Substitutions at the Interface Between a Nanobody and a HicB Family Antitoxin

The surface covered by the nanobody spanned several strands, their adjoining loops and one face of a helix, and it mixed acidic side chains with aromatic and small nonpolar ones. It belonged to a Rubrobacter HicB family antitoxin, part of a type II toxin-antitoxin system.

Target sequence: MEKRSETMRRFAVAIHPDPEDGGFVASIPSLPGVYGQGETEEEALEDVKAALEFTLESMAERGEELPAGDEIVRELAV

Starting nanobody: QVQLQESGGGLVQAGGSLRLSCAASGNTRRLYYMGWYRQAPGKEREFVASIFKNGDTMYADSVKGRFTISRDNAKNTVYLQMNSLKPEDTAVYYCAVAKNFLDLMNGEGNYWGQGTQVTVSS

In silico complex, binder last:
């Protein structure tokens, strides 16, 4: 059985510690202005997911084209 | 501890404008999310607008296009410019600081102001 959504969008998330204020800030590189914050990386991730969902709903209500999500994400070790 | 003081409320005719201000004092280093909520008589407190530390904004659908939130980080002050006011905008408006987006959206912000009354008459 499929999950709750017919279309699953995947977005890359960048999570950074905040050296001045502590905790973590999460962002969506493909959607500037969508941020989350938490005391742990997991909390920041949950927070940015909620902010992303709110943003996507708001875009749909305005009739804006919804982003499809990031295509492919890879990590490079250097 | 953060203290929040709202100002700028009042009585205005429908179609008019008001500008709310909220000044934060105390331990202001961690003002990640500042925002506005409102509560009309007999209703639950509802989200109006928020502004992130970097200036990015979010709005409730009911106020998009009519209200503008802004902040001055040097003054630790958040503003709400309210245009094209309607009688259904009548409420006590509360300034809030929340530690994250989920707390802001749940109305469980860490610190609240005392509120300022906005009344929009027909």
């Amino acid at each position: 059985m499929e999950k709750r959504s017919e279309t699953m969008r995947r977005f890359a998330v960048a999570i950074h510690p905040d050296p001045e204020d502590g905790g973590f800030v999460a962002s969506i590189p493909s959607l500037p202005g969508v941020y989350g914050q938490g005391e742990t990386e997991e909390e920041a991730l949950e927070d940015v997911k909620a902010a992303l969902e709110f943003t996507l709903e708001s875009m749909a209500e305005r009739g804006e084209e919804l982003p499809a999500g990031d295509e492919i994400v890879r990590e490079l070790a250097v | 501890q953060v203290q929040l003081q709202e100002s700028g409320g009042g009585l205005v005719q429908a179609g008019g404008s008001l500008r709310l201000s909220c000044a934060a004092s105390g331990n202001t280093r961690r003002l990640y999310y500042m925002g506005w909520y409102r509560q009309a008589p007999g209703k639950e407190r509802e989200f109006v607008a928020s502004i992130f530390k970097n200036g990015d904004t979010m709005y409730a659908d009911s106020v998009k296009g009519r209200f503008t939130i802004s902040r001055d980080n040097a003054k630790n002050t958040v503003y709400l410019q309210m245009n094209s006011l309607k009688p259904e905008d009548t409420a006590v408006y509360y300034c809030a600081v929340a530690k994250n987006f989920l707390d802001l959206m749940n109305g469980e912000g860490n610190y609240w102001g005392q509120g300022t009354q906005v009344t929009v008459s027909s």

In the starting model, the binder's CDR1 and CDR2 loops lay near target Asp18, Asp21, Tyr35 and Gln37, while CDR3 covered the target helix from Asp47 to Phe54. All structures and effects on binding were computed predictions, not measurements. Each design was made from, and compared with, the best design so far. Residues are numbered sequentially along each chain, not by an antibody scheme.

1. Y32K replaced a CDR1 tyrosine that hydrogen-bonded to target Asp18 and rested against Gln37. The design was predicted to bind worse and was dropped. It could not be placed reliably on the target, so any explanation is tentative, but a flexible lysine may have been a poor substitute for a flat ring.

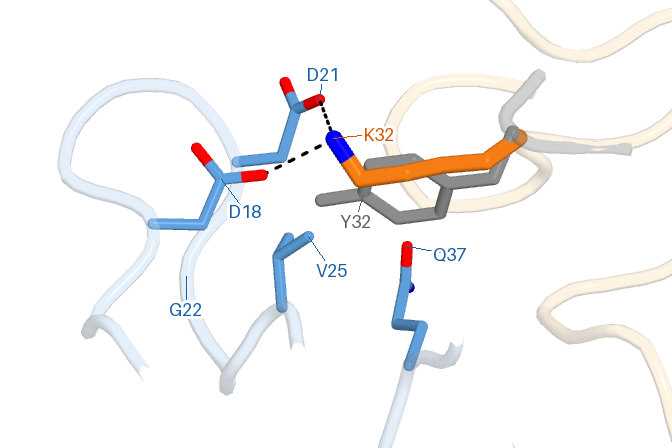
Y32K is shown with target Asp18, Val25 and Gln37, the old side chain in gray, the new in orange and target residues in blue. Each close-up shows one of several predicted models, with close polar atoms joined by dashes; some don't hold up in repeat predictions, and the text doesn't count them.

2. N100S shortened a CDR3 asparagine that lay against target Gln37 and Asp47. This was predicted to boost binding and was carried forward. Serine only grazed those residues, but neighboring binder Lys99 gained a backbone hydrogen bond to target Gln37. The smaller side chain probably let the loop settle against the strand.

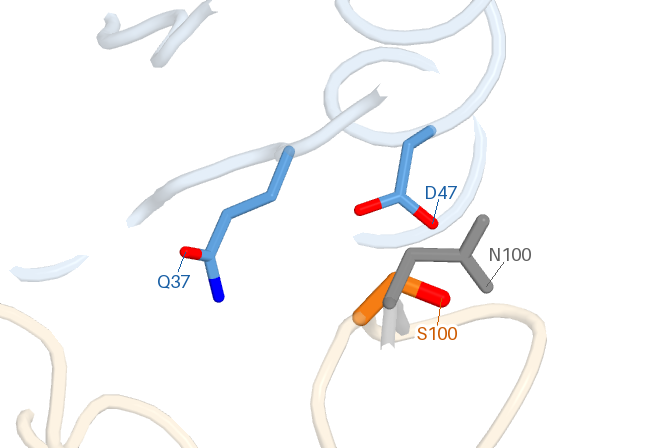
N100S is shown with target Gln37 and Asp47.

3. K99Y changed the CDR3 lysine whose backbone now bonded to target Gln37. Binding was predicted to diminish, and lysine stayed. Tyrosine lost the bond and scarcely reached Gln37, suggesting that the side chain influenced where the backbone sat.

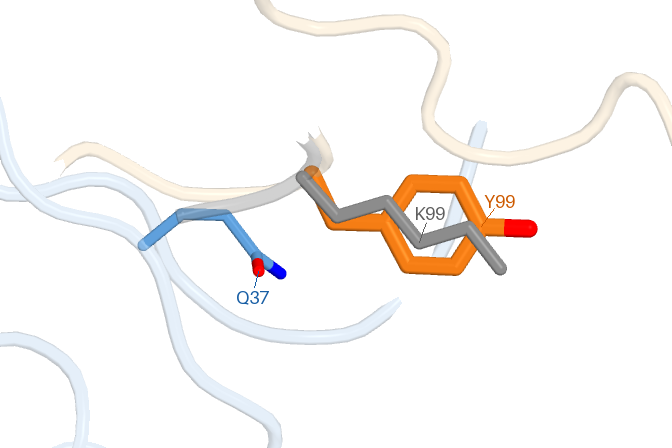
K99Y is shown beside target Gln37.

4. K99L put a branched, nonpolar side chain at the same backbone contact with target Gln37. The design was predicted to bind far worse. The hydrogen bond again disappeared, and a new salt bridge from binder Lys53 to target Asp18 apparently could not compensate.

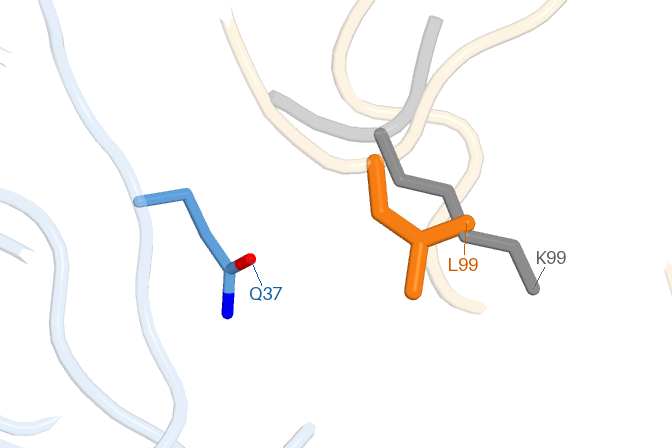
K99L is shown beside target Gln37.

5. Y32S removed the CDR1 ring, which in the best design so far lay against target Val25, Tyr35 and Gln37. It was predicted to diminish binding greatly. Serine hydrogen-bonded to Gln37, but the packing vanished, as did the backbone bond from binder Lys99. A small polar group seemed unable to replace broad surface contact.

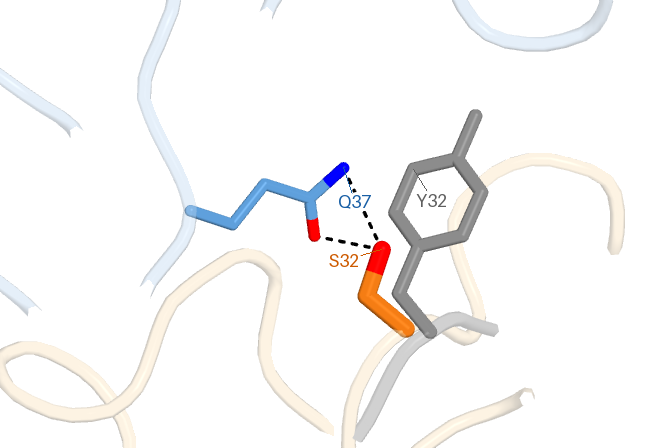
Y32S is shown with target Gln37, the old binder overlaid on the new pose.

6. L102F enlarged a CDR3 leucine that contacted Glu46, Asp47 and Ala50 on the target helix and bonded through its backbone to Asp47. The design was predicted to bind worse. Phenylalanine merely brushed Ala50, and the binder shifted, its Arg29, Arg30 and Lys53 finding new polar contacts. The rigid ring probably fitted the helix less well than leucine.

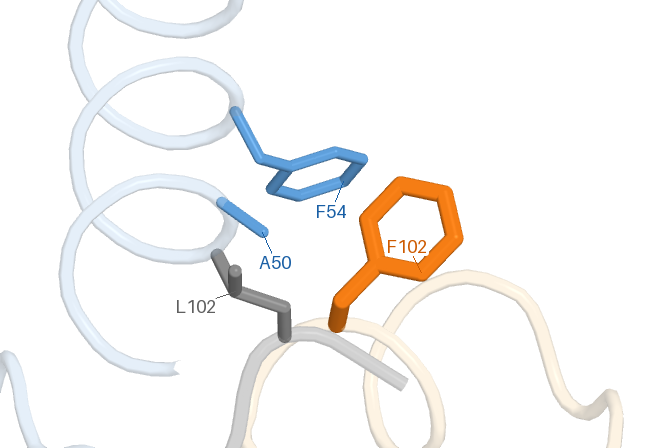
L102F is shown with target Ala50 and Phe54, the old binder overlaid on the new pose.

7. M58Y replaced a CDR2 methionine that leaned on target Phe54. Predicted binding diminished sharply. Tyrosine kept that contact and added a hydrogen bond to the backbone of target Gly33, but binder Leu102 lost its packing against target Asp47. The added bulk may have disturbed CDR3, although the contacts hardly explain so large an effect.

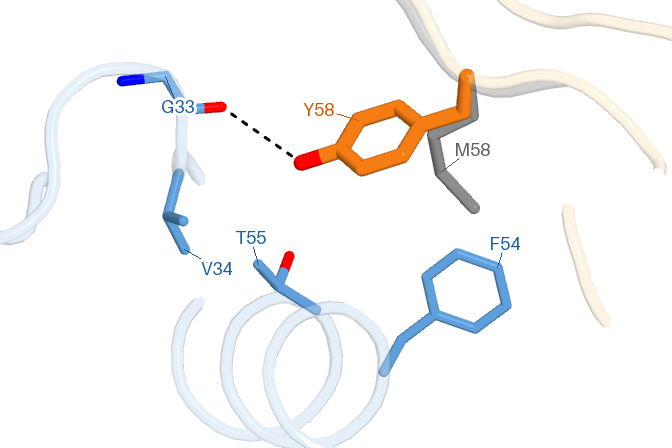
M58Y is shown with target Gly33 and Phe54, the old binder overlaid on the new pose.

8. F52M exchanged a CDR2 phenylalanine, then touching target Phe54, for a flexible side chain. The design was predicted to bind worse. Methionine made only glancing contact with target Gly33, Ala51, Phe54 and Thr55, suggesting that shape mattered here as well as hydrophobicity.

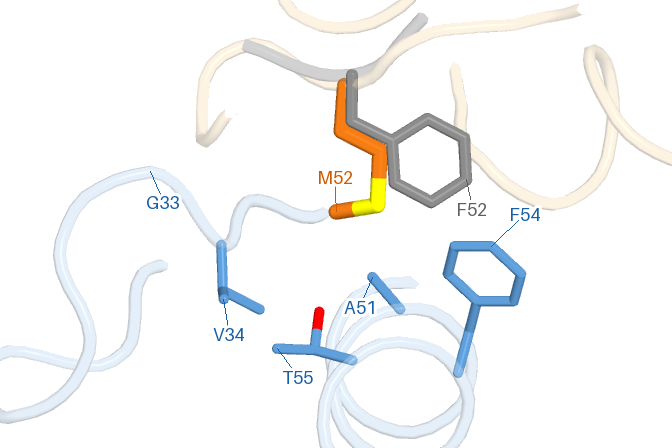
F52M is shown with target Gly33, Ala51, Phe54 and Thr55.

9. N54Y enlarged a CDR2 asparagine that sat against target Gly33. The substitution was predicted to diminish binding and was set aside. Tyrosine lay against target Tyr35 instead, an exchange that does not by itself explain the result.

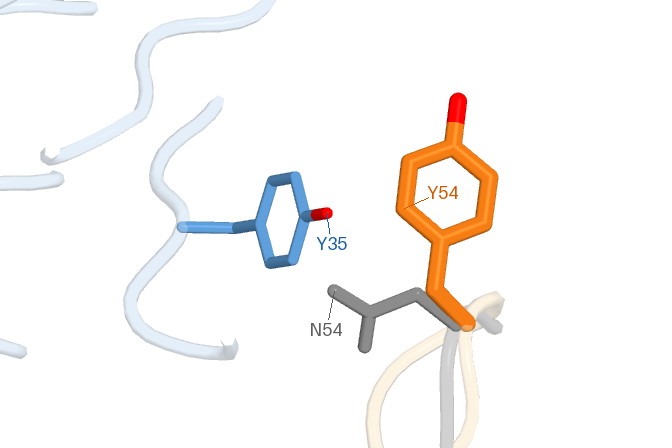
N54Y is shown with target Tyr35, the old binder overlaid on the new pose.

10. F101Y added a hydroxyl to the CDR3 phenylalanine that nestled against target Ala50, Ala51 and Phe54 and bonded through its backbone to Asp47. The design was predicted to bind far worse. Its placement was too uncertain to assign contacts, but that nonpolar patch plausibly offered the hydroxyl neither room nor a partner.

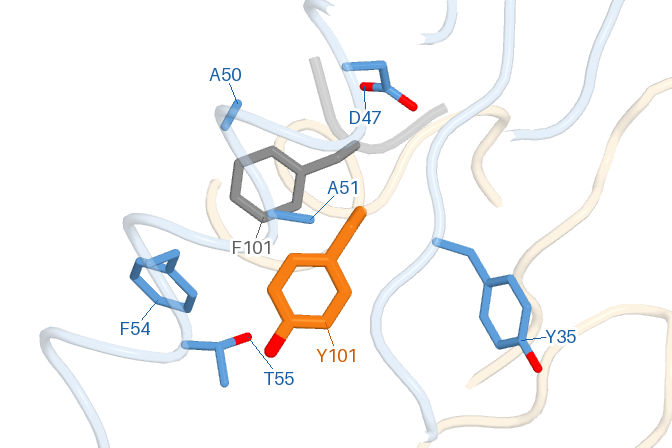
F101Y is shown with target Asp47, Ala50, Ala51 and Phe54.

11. D56Y replaced a CDR2 aspartate that formed a salt bridge with target Arg62. Predicted to bind better, D56Y/N100S became the best design so far. The new ring rested on target Gly33 and Tyr35. Binder Arg30 gained a hydrogen bond to the target Gly38 backbone, and binder Tyr33 packed and bonded with target Asp47 as binder Leu102 released it. These gains probably outweighed the salt bridge, a kind of interaction often worth little when exposed to water.

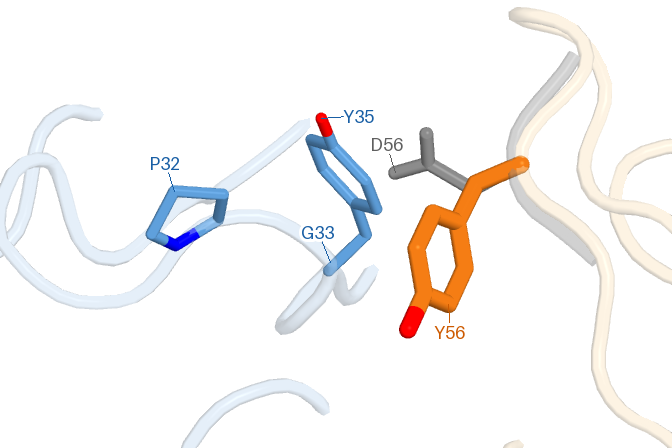
D56Y is shown with target Pro32, Gly33 and Tyr35, the old binder overlaid on the new pose.

12. Y32T shrank the CDR1 tyrosine, which now bonded to target Asp18 and covered Val25 and Gln37. Binding was predicted to diminish greatly. Threonine touched and hydrogen-bonded to Gln37, but binder Arg30 lost its bonds to target Gly22, Gln37 and Gly38. Despite new contacts elsewhere, including binder Phe47 against target Phe54, losing the ring seemed to unseat CDR1.

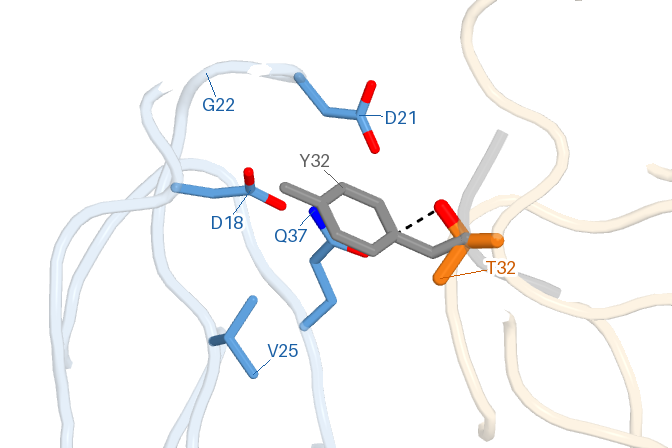
Y32T is shown with target Asp18, Val25 and Gln37.

13. N54Y was repeated with binder Tyr56 present and the asparagine now touching and hydrogen-bonding to target Tyr35. This design was predicted to bind far worse. Tyrosine only skimmed target Asp18, Val25 and Tyr35. Binder Arg30 and Tyr33 lost their recently gained contacts, while binder Leu102 returned to target Asp47. The bulky ring may have undone the arrangement that accompanied D56Y.

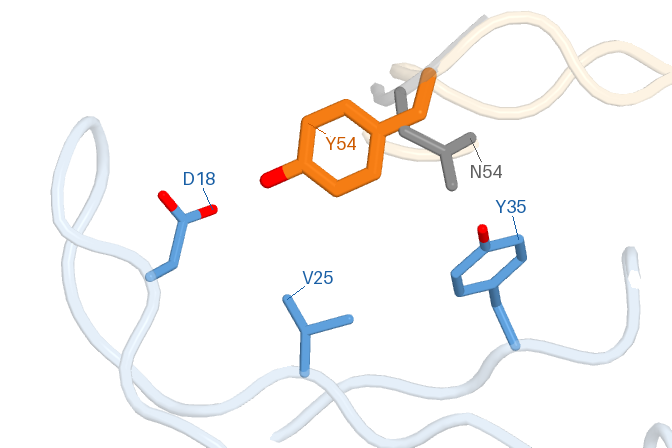
N54Y is shown with target Asp18, Val25 and Tyr35.

14. K99S placed a small polar residue where the binder's backbone bonded to target Gln37. Predicted binding diminished steeply. That bond was lost, along with the hold of binder Tyr33 on target Asp47. Since aromatic, aliphatic and small replacements had all lost the backbone bond, lysine's length or charge may have helped position the loop.

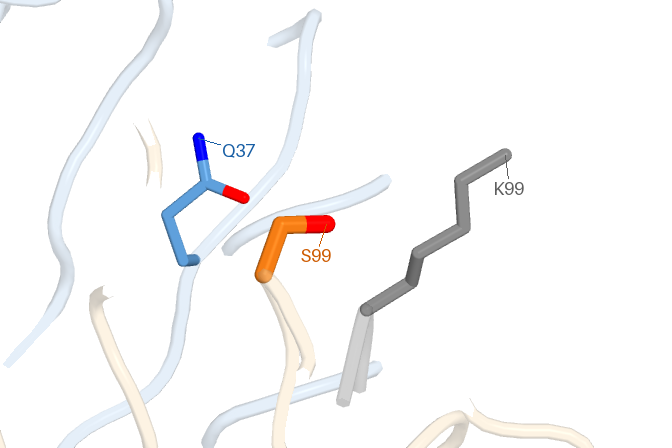
K99S is shown beside target Gln37.

15. F52Y added a hydroxyl to the CDR2 ring, by now lying against target Val25 and Tyr35. The design was predicted to bind worse. Tyrosine kept the Tyr35 contact and both touched and bonded to target Gln37, while binder Arg30 traded its bonds to target Gly22, Gln37 and Gly38 for the Asp21 backbone. The hydroxyl may have competed with that arginine for Gln37.

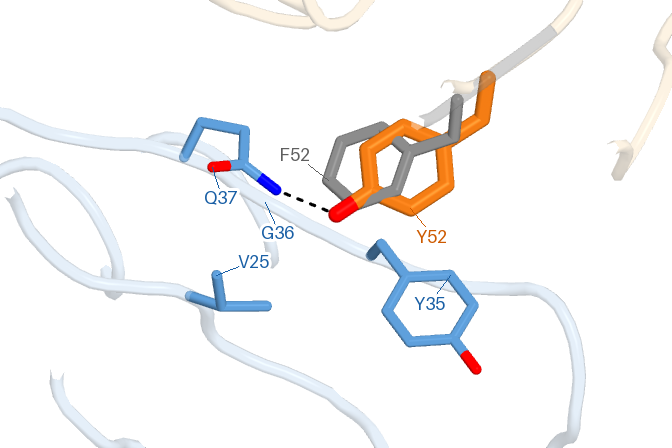
F52Y is shown with target Val25, Tyr35 and Gln37.

16. Y32W enlarged the CDR1 ring that bonded to target Asp18 and covered Val25 and Gln37. It was predicted to boost binding and was kept. Tryptophan preserved the packing without the Asp18 bond. Binder Arg29 gained a salt bridge to target Glu39, and binder Arg30 settled against target Gly22 and Gly38, although some nearby contacts were lost. Taken with the lysine, serine and threonine results, this suggested that aromatic surface mattered more than tyrosine's hydroxyl.

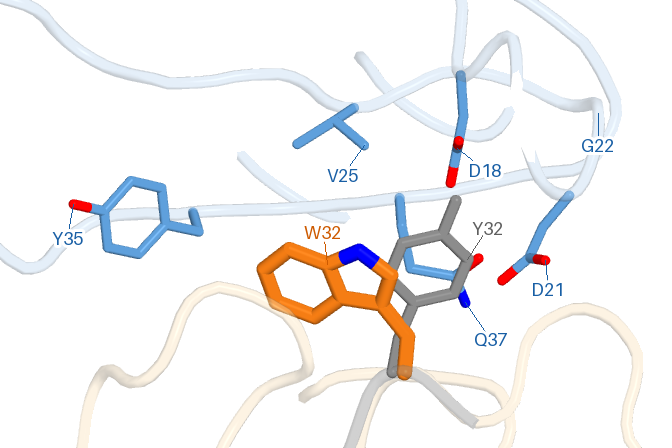
Y32W is shown with target Asp18, Val25, Tyr35 and Gln37.

The best design overall was Y32W/D56Y/N100S. It was predicted to bind far better than the starting nanobody, and its interface was modelled with confidence.

Final nanobody: QVQLQESGGGLVQAGGSLRLSCAASGNTRRLWYMGWYRQAPGKEREFVASIFKNGYTMYADSVKGRFTISRDNAKNTVYLQMNSLKPEDTAVYYCAVAKSFLDLMNGEGNYWGQGTQVTVSS

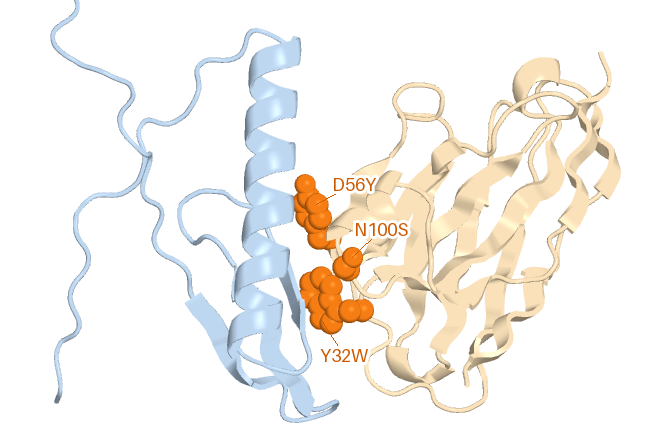
The final complex is shown with the target in pale blue, the binder in pale orange and the Y32W/D56Y/N100S side chains as orange spheres.

Over the target's strands, the predictions favored aromatic binder residues: Trp32 against target Val25 and Gln37, Phe52 against target Tyr35, and Tyr56 against target Gly33 and Tyr35. On the helix they favored keeping the nonpolar binder residues Met58, Phe101 and Leu102, which with the untested Met105 covered target Ala50, Ala51 and Phe54. In CDR3, a small Ser100 beside Lys99 supported the backbone bond to target Gln37. Binder Arg29, Arg30 and Lys53 met the target's acidic side chains, and binder Tyr33 bonded to target Asp47, though none of these was varied.

The predictions disfavored small or flexible residues at binder position 32, the rings tried at 54, 58 and 102, methionine at 52, added hydroxyls at 52 and 101, and every replacement tried for Lys99. Overall, they favored side chains that fitted their own patch while leaving the neighboring loops seated on the target.